# Nanobody design against a WOR-3 methyltransferase domain

The target is a methyltransferase small domain-containing protein from a candidate division WOR-3 bacterium.

Target sequence: MLKDITFYYTNEKMVKDLISILPIKKTDTVLDAGSGKNKVWFNNFPVEEKYECEIEDGCDFMEWNKRVDWIIGNPPFDKQKCFLEQAVKIAQKGIAFLGNINFWNGLTSKRLETIKNDGFELQRIHIVSDKRWFGRYYFLIFEKKKGILSWERKTY

Starting nanobody, numbered sequentially along the chain: QVQLVQSGGGLVQAGGSLRLSCAASVRVSNLYYMGWYRQAPGKQRELVADIFRSDITDYADSGKGRFTISRDNAKNTVYLQMNRLKPEDTAVYYCHAIDFEDNWKDAWGQGTQVTVSS

Co-folded model of the target and the binder:
């Protein structure tokens, strides 16, 4: 039961569908941040030059410094914030992360302003559900262009 | 595997227009990517225009402003409208698709000759 739920979060059909909404060119470079054992994201990137990074394989994404066009994946749920903060320093075109409600709920005005300082704004929120799991998952797509959100730093 | 069948090429005088068609064996709305490429004698195949499943399009500089890519989901066809054709547009044109449902496999159309006379 738990094994089946975990497998569905990295389900290849879902990953293919999520990648299919991104405008990744064959010539773009793509990094799977937190690639896991099965490398489901990495194996499905439609590009000639691709990379993956997994802590259990000896690759710490927080130490990654090679620039790429896109950073895409499913960060560990307890590291969604720090993965986004690292990704905005590395990605040249876009970032697309699948996360839980805390990923979306954590996009405070401060965090949005911080990532905008590196040029990124949220372009799209793509919501997915899995009938075997009760939570909603949020595929958040950030690019270096004007996004869909407005915010204010004023606290009431 | 996706099959792509092209039509619409031919001989045209400079300044004229042609519309190339690329019909797919699967729903084009399910293809990740469709693009038009061309290859002139002695040159490498080059991108002309492409369209993503997200409807984002891009154009090579050589045809920007003269060429338009479009997708008709009801006819399972992608078009390249080419206006104000020049002799340097003479080439074999190929459509290309990537099917994300079939393990990101790509497919190419058979090619169609476009010849622009002065």
């Amino acid at each position: 039961m738990l094994k089946d739920i975990t497998f569905y979060y990295t389900n290849e059909k879902m990953v293919k569908d999520l990648i299919s909404i991104l405008p990744i060119k064959k010539t773009d470079t793509v990094l799977d941040a937190g690639s896991g054992k099965n490398k489901v994201w990495f194996n499905n990137f439609p590009v000639e030059e691709k990379y993956e990074c997994e802590i259990e394989d000896g690759c710490d994404f927080m130490e990654w410094n090679k620039r790429v066009d896109w950073i895409i994946g499913n960060p560990p749920f307890d590291k969604q914030k720090c993965f986004l903060e690292q990704a905005v320093k590395i990605a040249q075109k876009g970032i697309a992360f699948l996360g839980n409600i805390n990923f979306w709920n954590g996009l405070t005005s401060k965090r949005l302003e911080t990532i905008k300082n590196d040029g990124f704004e949220l372009q799209r929120i793509h919501i997915v559900s899995d009938k075997r799991w009760f939570g909603r998952y949020y595929f958040l797509i950030f690019e270096k262009k004007k996004g869909i959100l407005s915010w204010e730093r004023k606290t009431y | 595997q996706v099959q792509l069948v092209q039509s619409g090429g031919g001989l045209v005088q400079a300044g004229g227009s042609l519309r190339l068609s690329c019909a797919a064996s699967v729903r084009v709305s399910n293809l990740y990517y469709m693009g038009w490429y061309r290859q002139a004698p002695g040159k490498q195949r080059e991108l002309v225009a492409d369209i993503f499943r997200s409807d984002i399009t891009d154009y090579a500089d050589s045809g920007k402003g003269r060429f338009t890519i479009s997708r008709d989901n009801a006819k399972n066809t992608v078009y390249l409208q080419m206006n104000r054709l020049k002799p340097e547009d003479t080439a074999v044109y190929y459509c290309h698709a990537i099917d994300f449902e079939d393990n990101w496999k790509d497919a190419w159309g058979q090619g169609t000759q476009v010849t622009v006379s002065s």

All structures and outcomes here are computed predictions, and none has been tested experimentally.

## CDR2 and the target loop around P23

Problem: Step 1 applies D50R/F52H to the starting design, the current lead. In the binder's CDR2, D50 forms a salt bridge with target K25, and F52 rests against target P23, I24 and K25. How does the design respond?

Solution: The modelled interaction gets much weaker, and the lead stays. No reliable binding geometry emerges. Arginine probably repels the lysine, and histidine offers a smaller, more polar ring, but their effects cannot be separated.

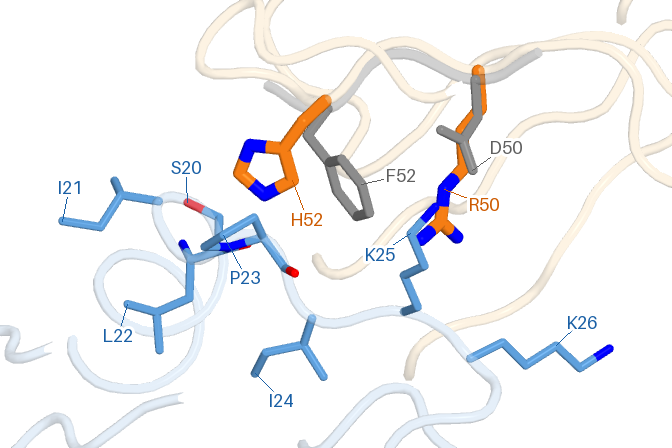
D50R/F52H overlaid on the earlier pose near target P23, I24 and K25, with old side chains gray, new ones orange and target residues blue. Dashes in these pictures mark polar contacts in a single prediction; the text counts only contacts that most of the models share.

Problem: Step 2 makes S54I/T57I in CDR2. S54 touches I21 on a target helix, while T57 has no lasting target contact. What do two isoleucines do?

Solution: They strengthen the modelled interaction, and this becomes the current lead. I54 lies against target I21, I57 makes no consistent contact, and Y32 in CDR1 gains packing with target L22. A better hydrophobic match to I21 is plausible, though neither replacement is tested alone.

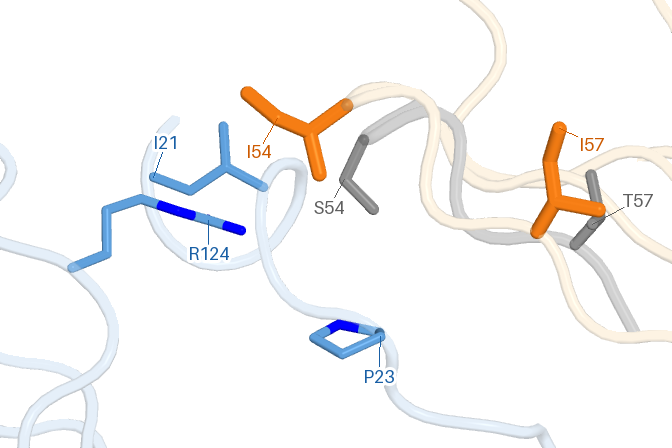
S54I/T57I with target I21, P23 and R124.

## CDR2 and the CDR3 tryptophan

Problem: Step 3 tries I56V/W104Y. The binder's I56 touches target P23. Its W104 packs against target K16, I19, S20, N44 and P46, and hydrogen-bonds to N44, including its backbone. What follows?

Solution: A far weaker modelled interaction follows, so neither replacement is kept. The binder cannot be placed with confidence. Valine removes just one carbon, whereas tyrosine changes the ring's size and hydrogen-bond geometry, making W104Y the likelier cause.

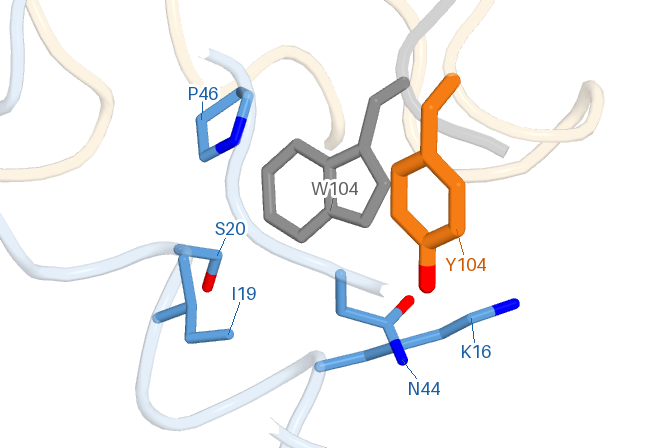
W104Y overlaid on the earlier pose, with target K16, I19, S20, N44 and P46.

Problem: Step 4 combines D55G/I56V in CDR2. D55 has no regular target partner, and I56 rests on target P23. Which way does the prediction move?

Solution: The modelled interaction gets stronger, and the current lead now carries both replacements. V56 still meets P23 and G55 stays out of steady contact, so their contacts do not explain the gain. Glycine may ease the loop's turn. Valine is tolerated here, adding suspicion to W104Y in step 3.

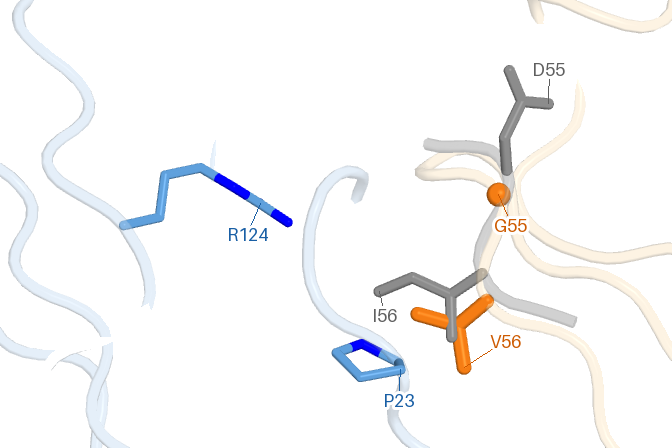
D55G/I56V with target P23 and R124.

Problem: Step 5 introduces F52E/W104L. The binder's F52 covers target P23 to K25, and W104 spans target K16, I19, S20, N44 and P46. How do glutamate and leucine fare?

Solution: The modelled interaction weakens sharply, leaving the lead unchanged. The complex has no dependable arrangement. Both sites probably need broad rings, and leucine also lacks tryptophan's hydrogen-bonding NH.

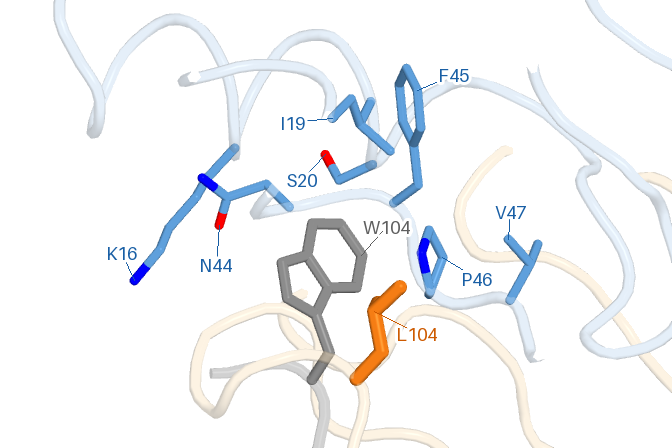
W104L overlaid on the earlier pose, with target residues including K16, I19, N44 and P46.

Problem: Step 6 makes I54G/V56I. In the current lead, I54 touches target I21 and also R124, on a strand, while V56 touches target P23. What is the result?

Solution: The pair makes the modelled interaction much weaker and is dropped. The binder's position becomes uncertain. An earlier lead accommodated I56, so suspicion falls on glycine, which removes the side chain at 54 and may loosen the loop beside G55.

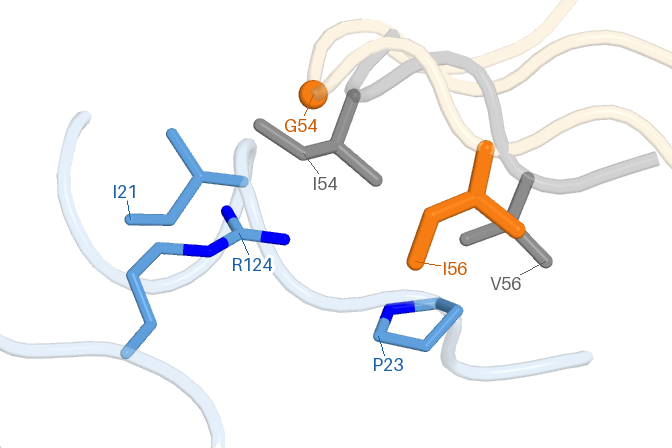
I54G/V56I with target I21, P23 and R124.

## Contacts across the three CDRs

Problem: Step 7 tests Y32D/F52L. Y32 in CDR1 packs against target S20, L22 and P46 and hydrogen-bonds to the backbone of target L22 and I24. The binder's F52 lies along target P23 to K25. What happens?

Solution: The modelled interaction gets far weaker, and the lead holds. No trustworthy complex forms. Aspartate is probably too short to reproduce tyrosine's contacts, while leucine lacks phenylalanine's flat face. Either could matter.

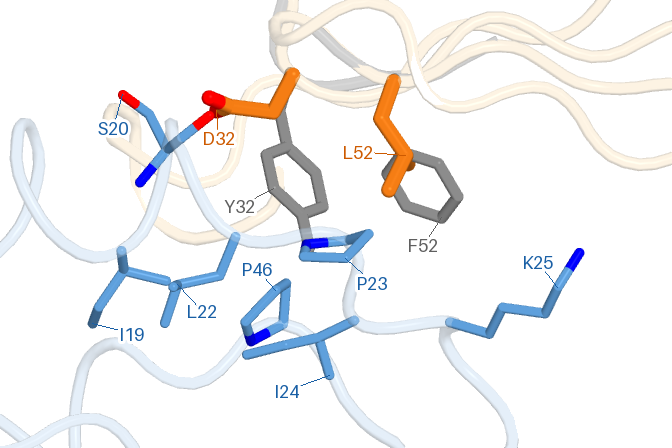
Y32D/F52L overlaid on the earlier pose, with target S20, L22 to K25 and P46.

Problem: Step 8 brings in D58T/N103T. D58 in CDR2 forms a salt bridge with target K25, and N103 in CDR3 hydrogen-bonds to target K16. What is the effect of two threonines?

Solution: They weaken the modelled interaction greatly and are discarded. The prediction settles on no clear placement. Threonine has no charge to pair with K25 and may be too short to reach K16.

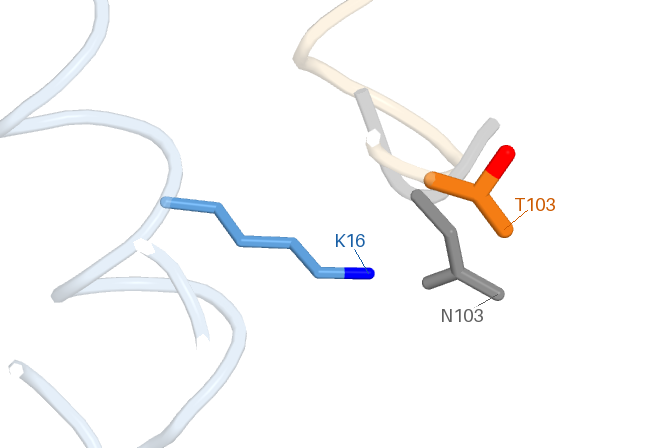
N103T overlaid on the earlier pose, with target K16.

Problem: Step 9 makes F52E/I54P in CDR2. F52 contacts target P23, I24 and K25, and I54 contacts target I21 and R124. How does this variant compare?

Solution: Its modelled interaction is much weaker, so the lead remains. Where it would bind is unresolved. A possible attraction between glutamate and K25 seems insufficient to offset the lost packing, and proline may distort the loop.

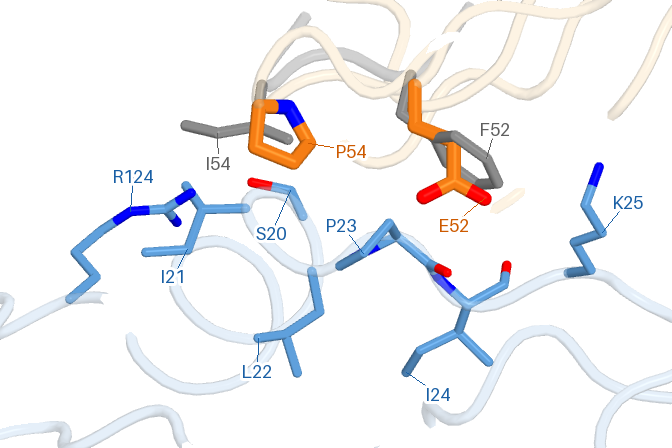
F52E/I54P overlaid on the earlier pose, with target I21, P23 to K25 and R124.

## CDR3 and the target helix around K16

Problem: Step 10 applies F100E/W104F in CDR3. F100 rests on target K16 and S20, while W104 bridges that helix and target N44 and P46. What does the model predict?

Solution: A large weakening of the modelled interaction rules the pair out. No credible binding mode appears. Glutamate may be repelled by nearby target D17, and phenylalanine, although aromatic, cannot supply tryptophan's side-chain hydrogen bond.

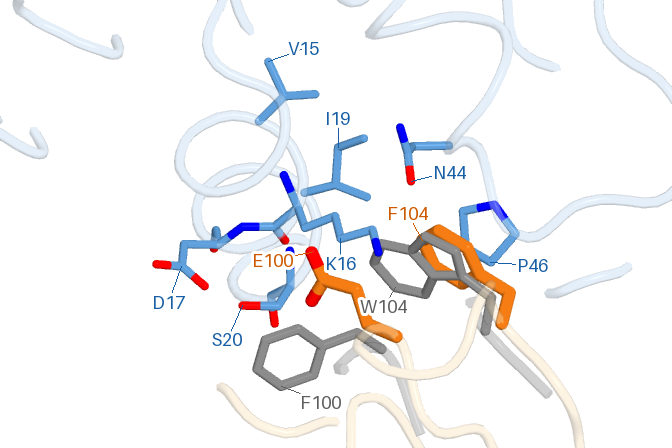
F100E/W104F overlaid on the earlier pose, with target K16, D17, S20, N44 and P46.

Problem: Step 11 tries F100Y/N103W. The binder's F100 packs against target K16 and S20, and N103 hydrogen-bonds to K16. What do the larger side chains bring?

Solution: The modelled interaction becomes much weaker, and the lead is retained. Y100 keeps the old contacts and adds packing and a hydrogen bond with target D17. However, W103 only grazes target E12 and N44, its bond to K16 is gone, and the binder's R53 stops packing against target S20. These losses may outweigh the new bond.

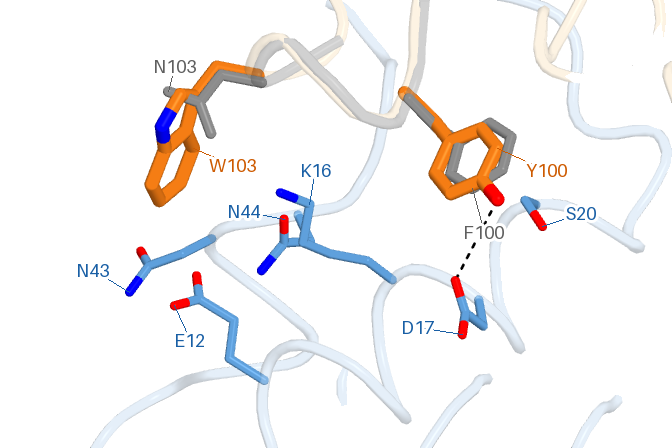
F100Y/N103W with target residues including E12, K16, D17, S20 and N44.

## CDR2 and CDR3 side chains together

Problem: Step 12 combines I54G/E101S. The binder's I54 touches target I21 and R124. E101 in CDR3 forms a salt bridge with target K13 but sits near the like-charged target D17. What is the net effect?

Solution: The modelled interaction is far weaker, and neither change carries forward. The binder finds no well-defined position. Serine would remove attraction and repulsion alike, but I54G, shared with step 6, could explain the loss by itself.

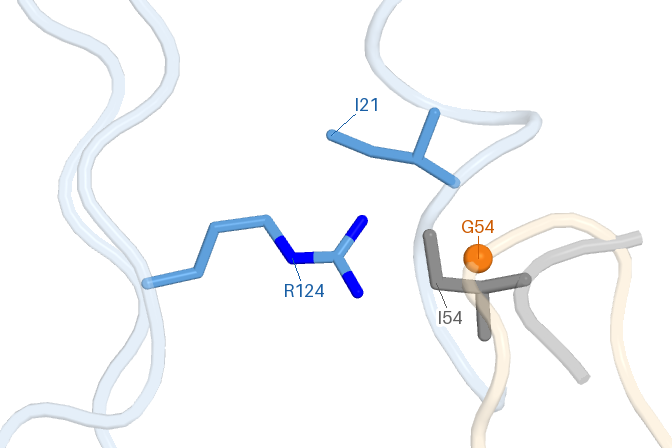
I54G with target I21 and R124.

Problem: Step 13 makes F52Y/W104Y. The binder's F52 lies on target P23 to K25, and W104 contacts target K16, I19, S20, N44 and P46. How do two tyrosines perform?

Solution: Despite the retained aromatic character, the modelled interaction weakens severely, so the lead stands. The docking geometry is unreliable. W104Y recurs from step 3, suggesting a need for tryptophan's double ring and leaving the effect of F52Y unknown.

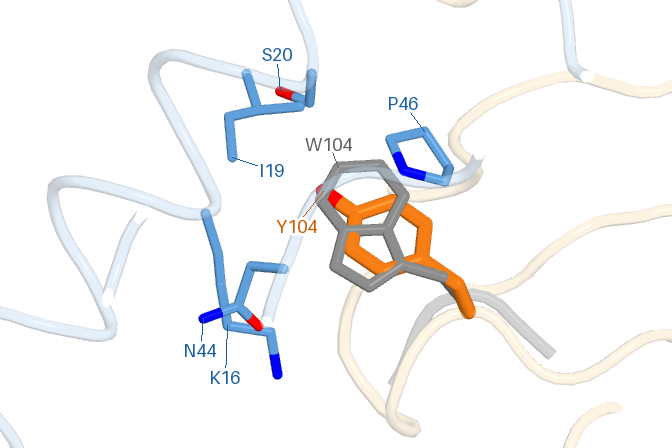
W104Y with target K16, I19, S20, N44 and P46.

Problem: Step 14 uses I54S/V56I, restoring two starting residues in CDR2. I54 meets target I21 and R124, and V56 meets target P23. Where does this leave the design?

Solution: It has a much weaker modelled interaction and is set aside. S54 still touches I21 but not R124, and I56 keeps P23. Together with steps 2 and 6, this suggests that position 54 benefits from hydrophobic bulk, although V56I may contribute.

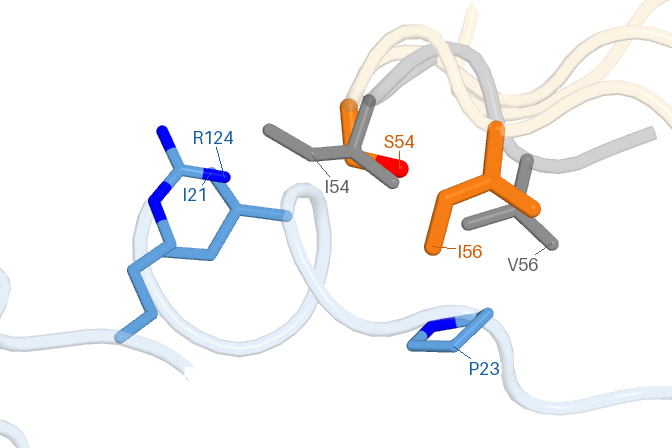
I54S/V56I with target I21, P23 and R124.

Problem: Step 15 introduces V56N/D106W. The binder's V56 packs against target P23, and D106 in CDR3 forms a salt bridge with target K26. What changes?

Solution: The modelled interaction gets weaker, and the lead is kept. N56 still touches P23, W106 has no persistent contact, and the binder's H96 gains a hydrogen bond to K26. That bond may not make up for the salt bridge, and polar asparagine probably suits proline less well.

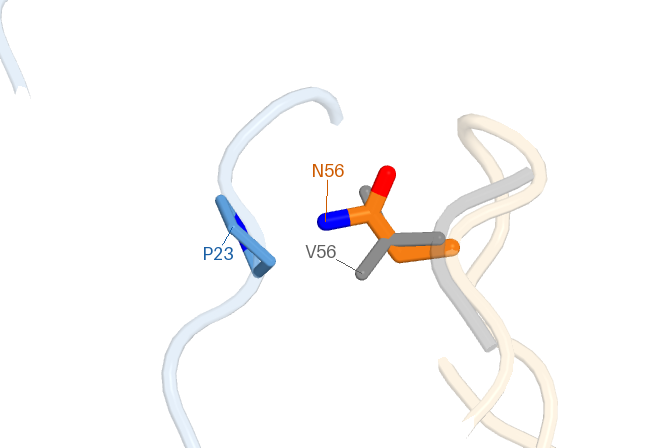
V56N with target P23.

## The complete interface

The best design is the step 4 lead, carrying S54I/D55G/I56V/T57I. Its modelled interaction is much stronger than the starting design's, and its interface is predicted with moderate confidence.

Final sequence: QVQLVQSGGGLVQAGGSLRLSCAASVRVSNLYYMGWYRQAPGKQRELVADIFRIGVIDYADSGKGRFTISRDNAKNTVYLQMNRLKPEDTAVYYCHAIDFEDNWKDAWGQGTQVTVSS

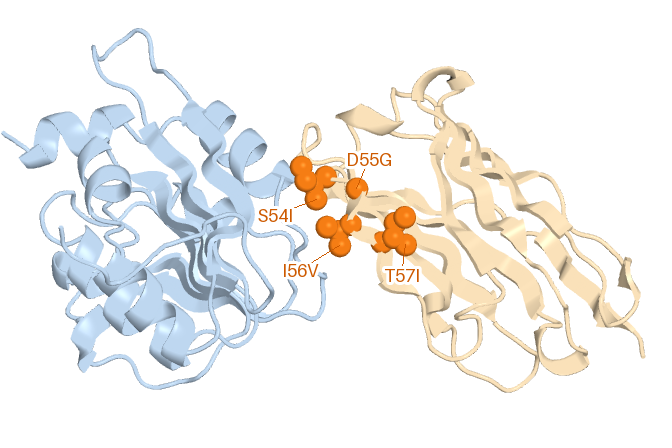
The final complex, with the target pale blue, the binder pale orange and side chains that differ from the start as orange spheres.

Because replacements came in pairs, preferences at single positions are inferences. The predictions favor an aromatic core on the binder: Y32 bonding to the target loop's backbone, F52 along target P23 to K25, F100 on the target helix, and W104 between that helix and target N44 and P46. Around it, they favor hydrophobic I54 against target I21 and R124, and compact V56 on target P23, in a loop containing G55 and I57.

They also favor keeping polar partners: binder D50 and D58 for target K25, D106 for target K26, N103 for target K16, R53 for target S20 and, less certainly, E101 for target K13. The predictions argue against replacing W104 or F52, even with other aromatics, shrinking I54, or giving up the acidic side chains that face the target's lysines.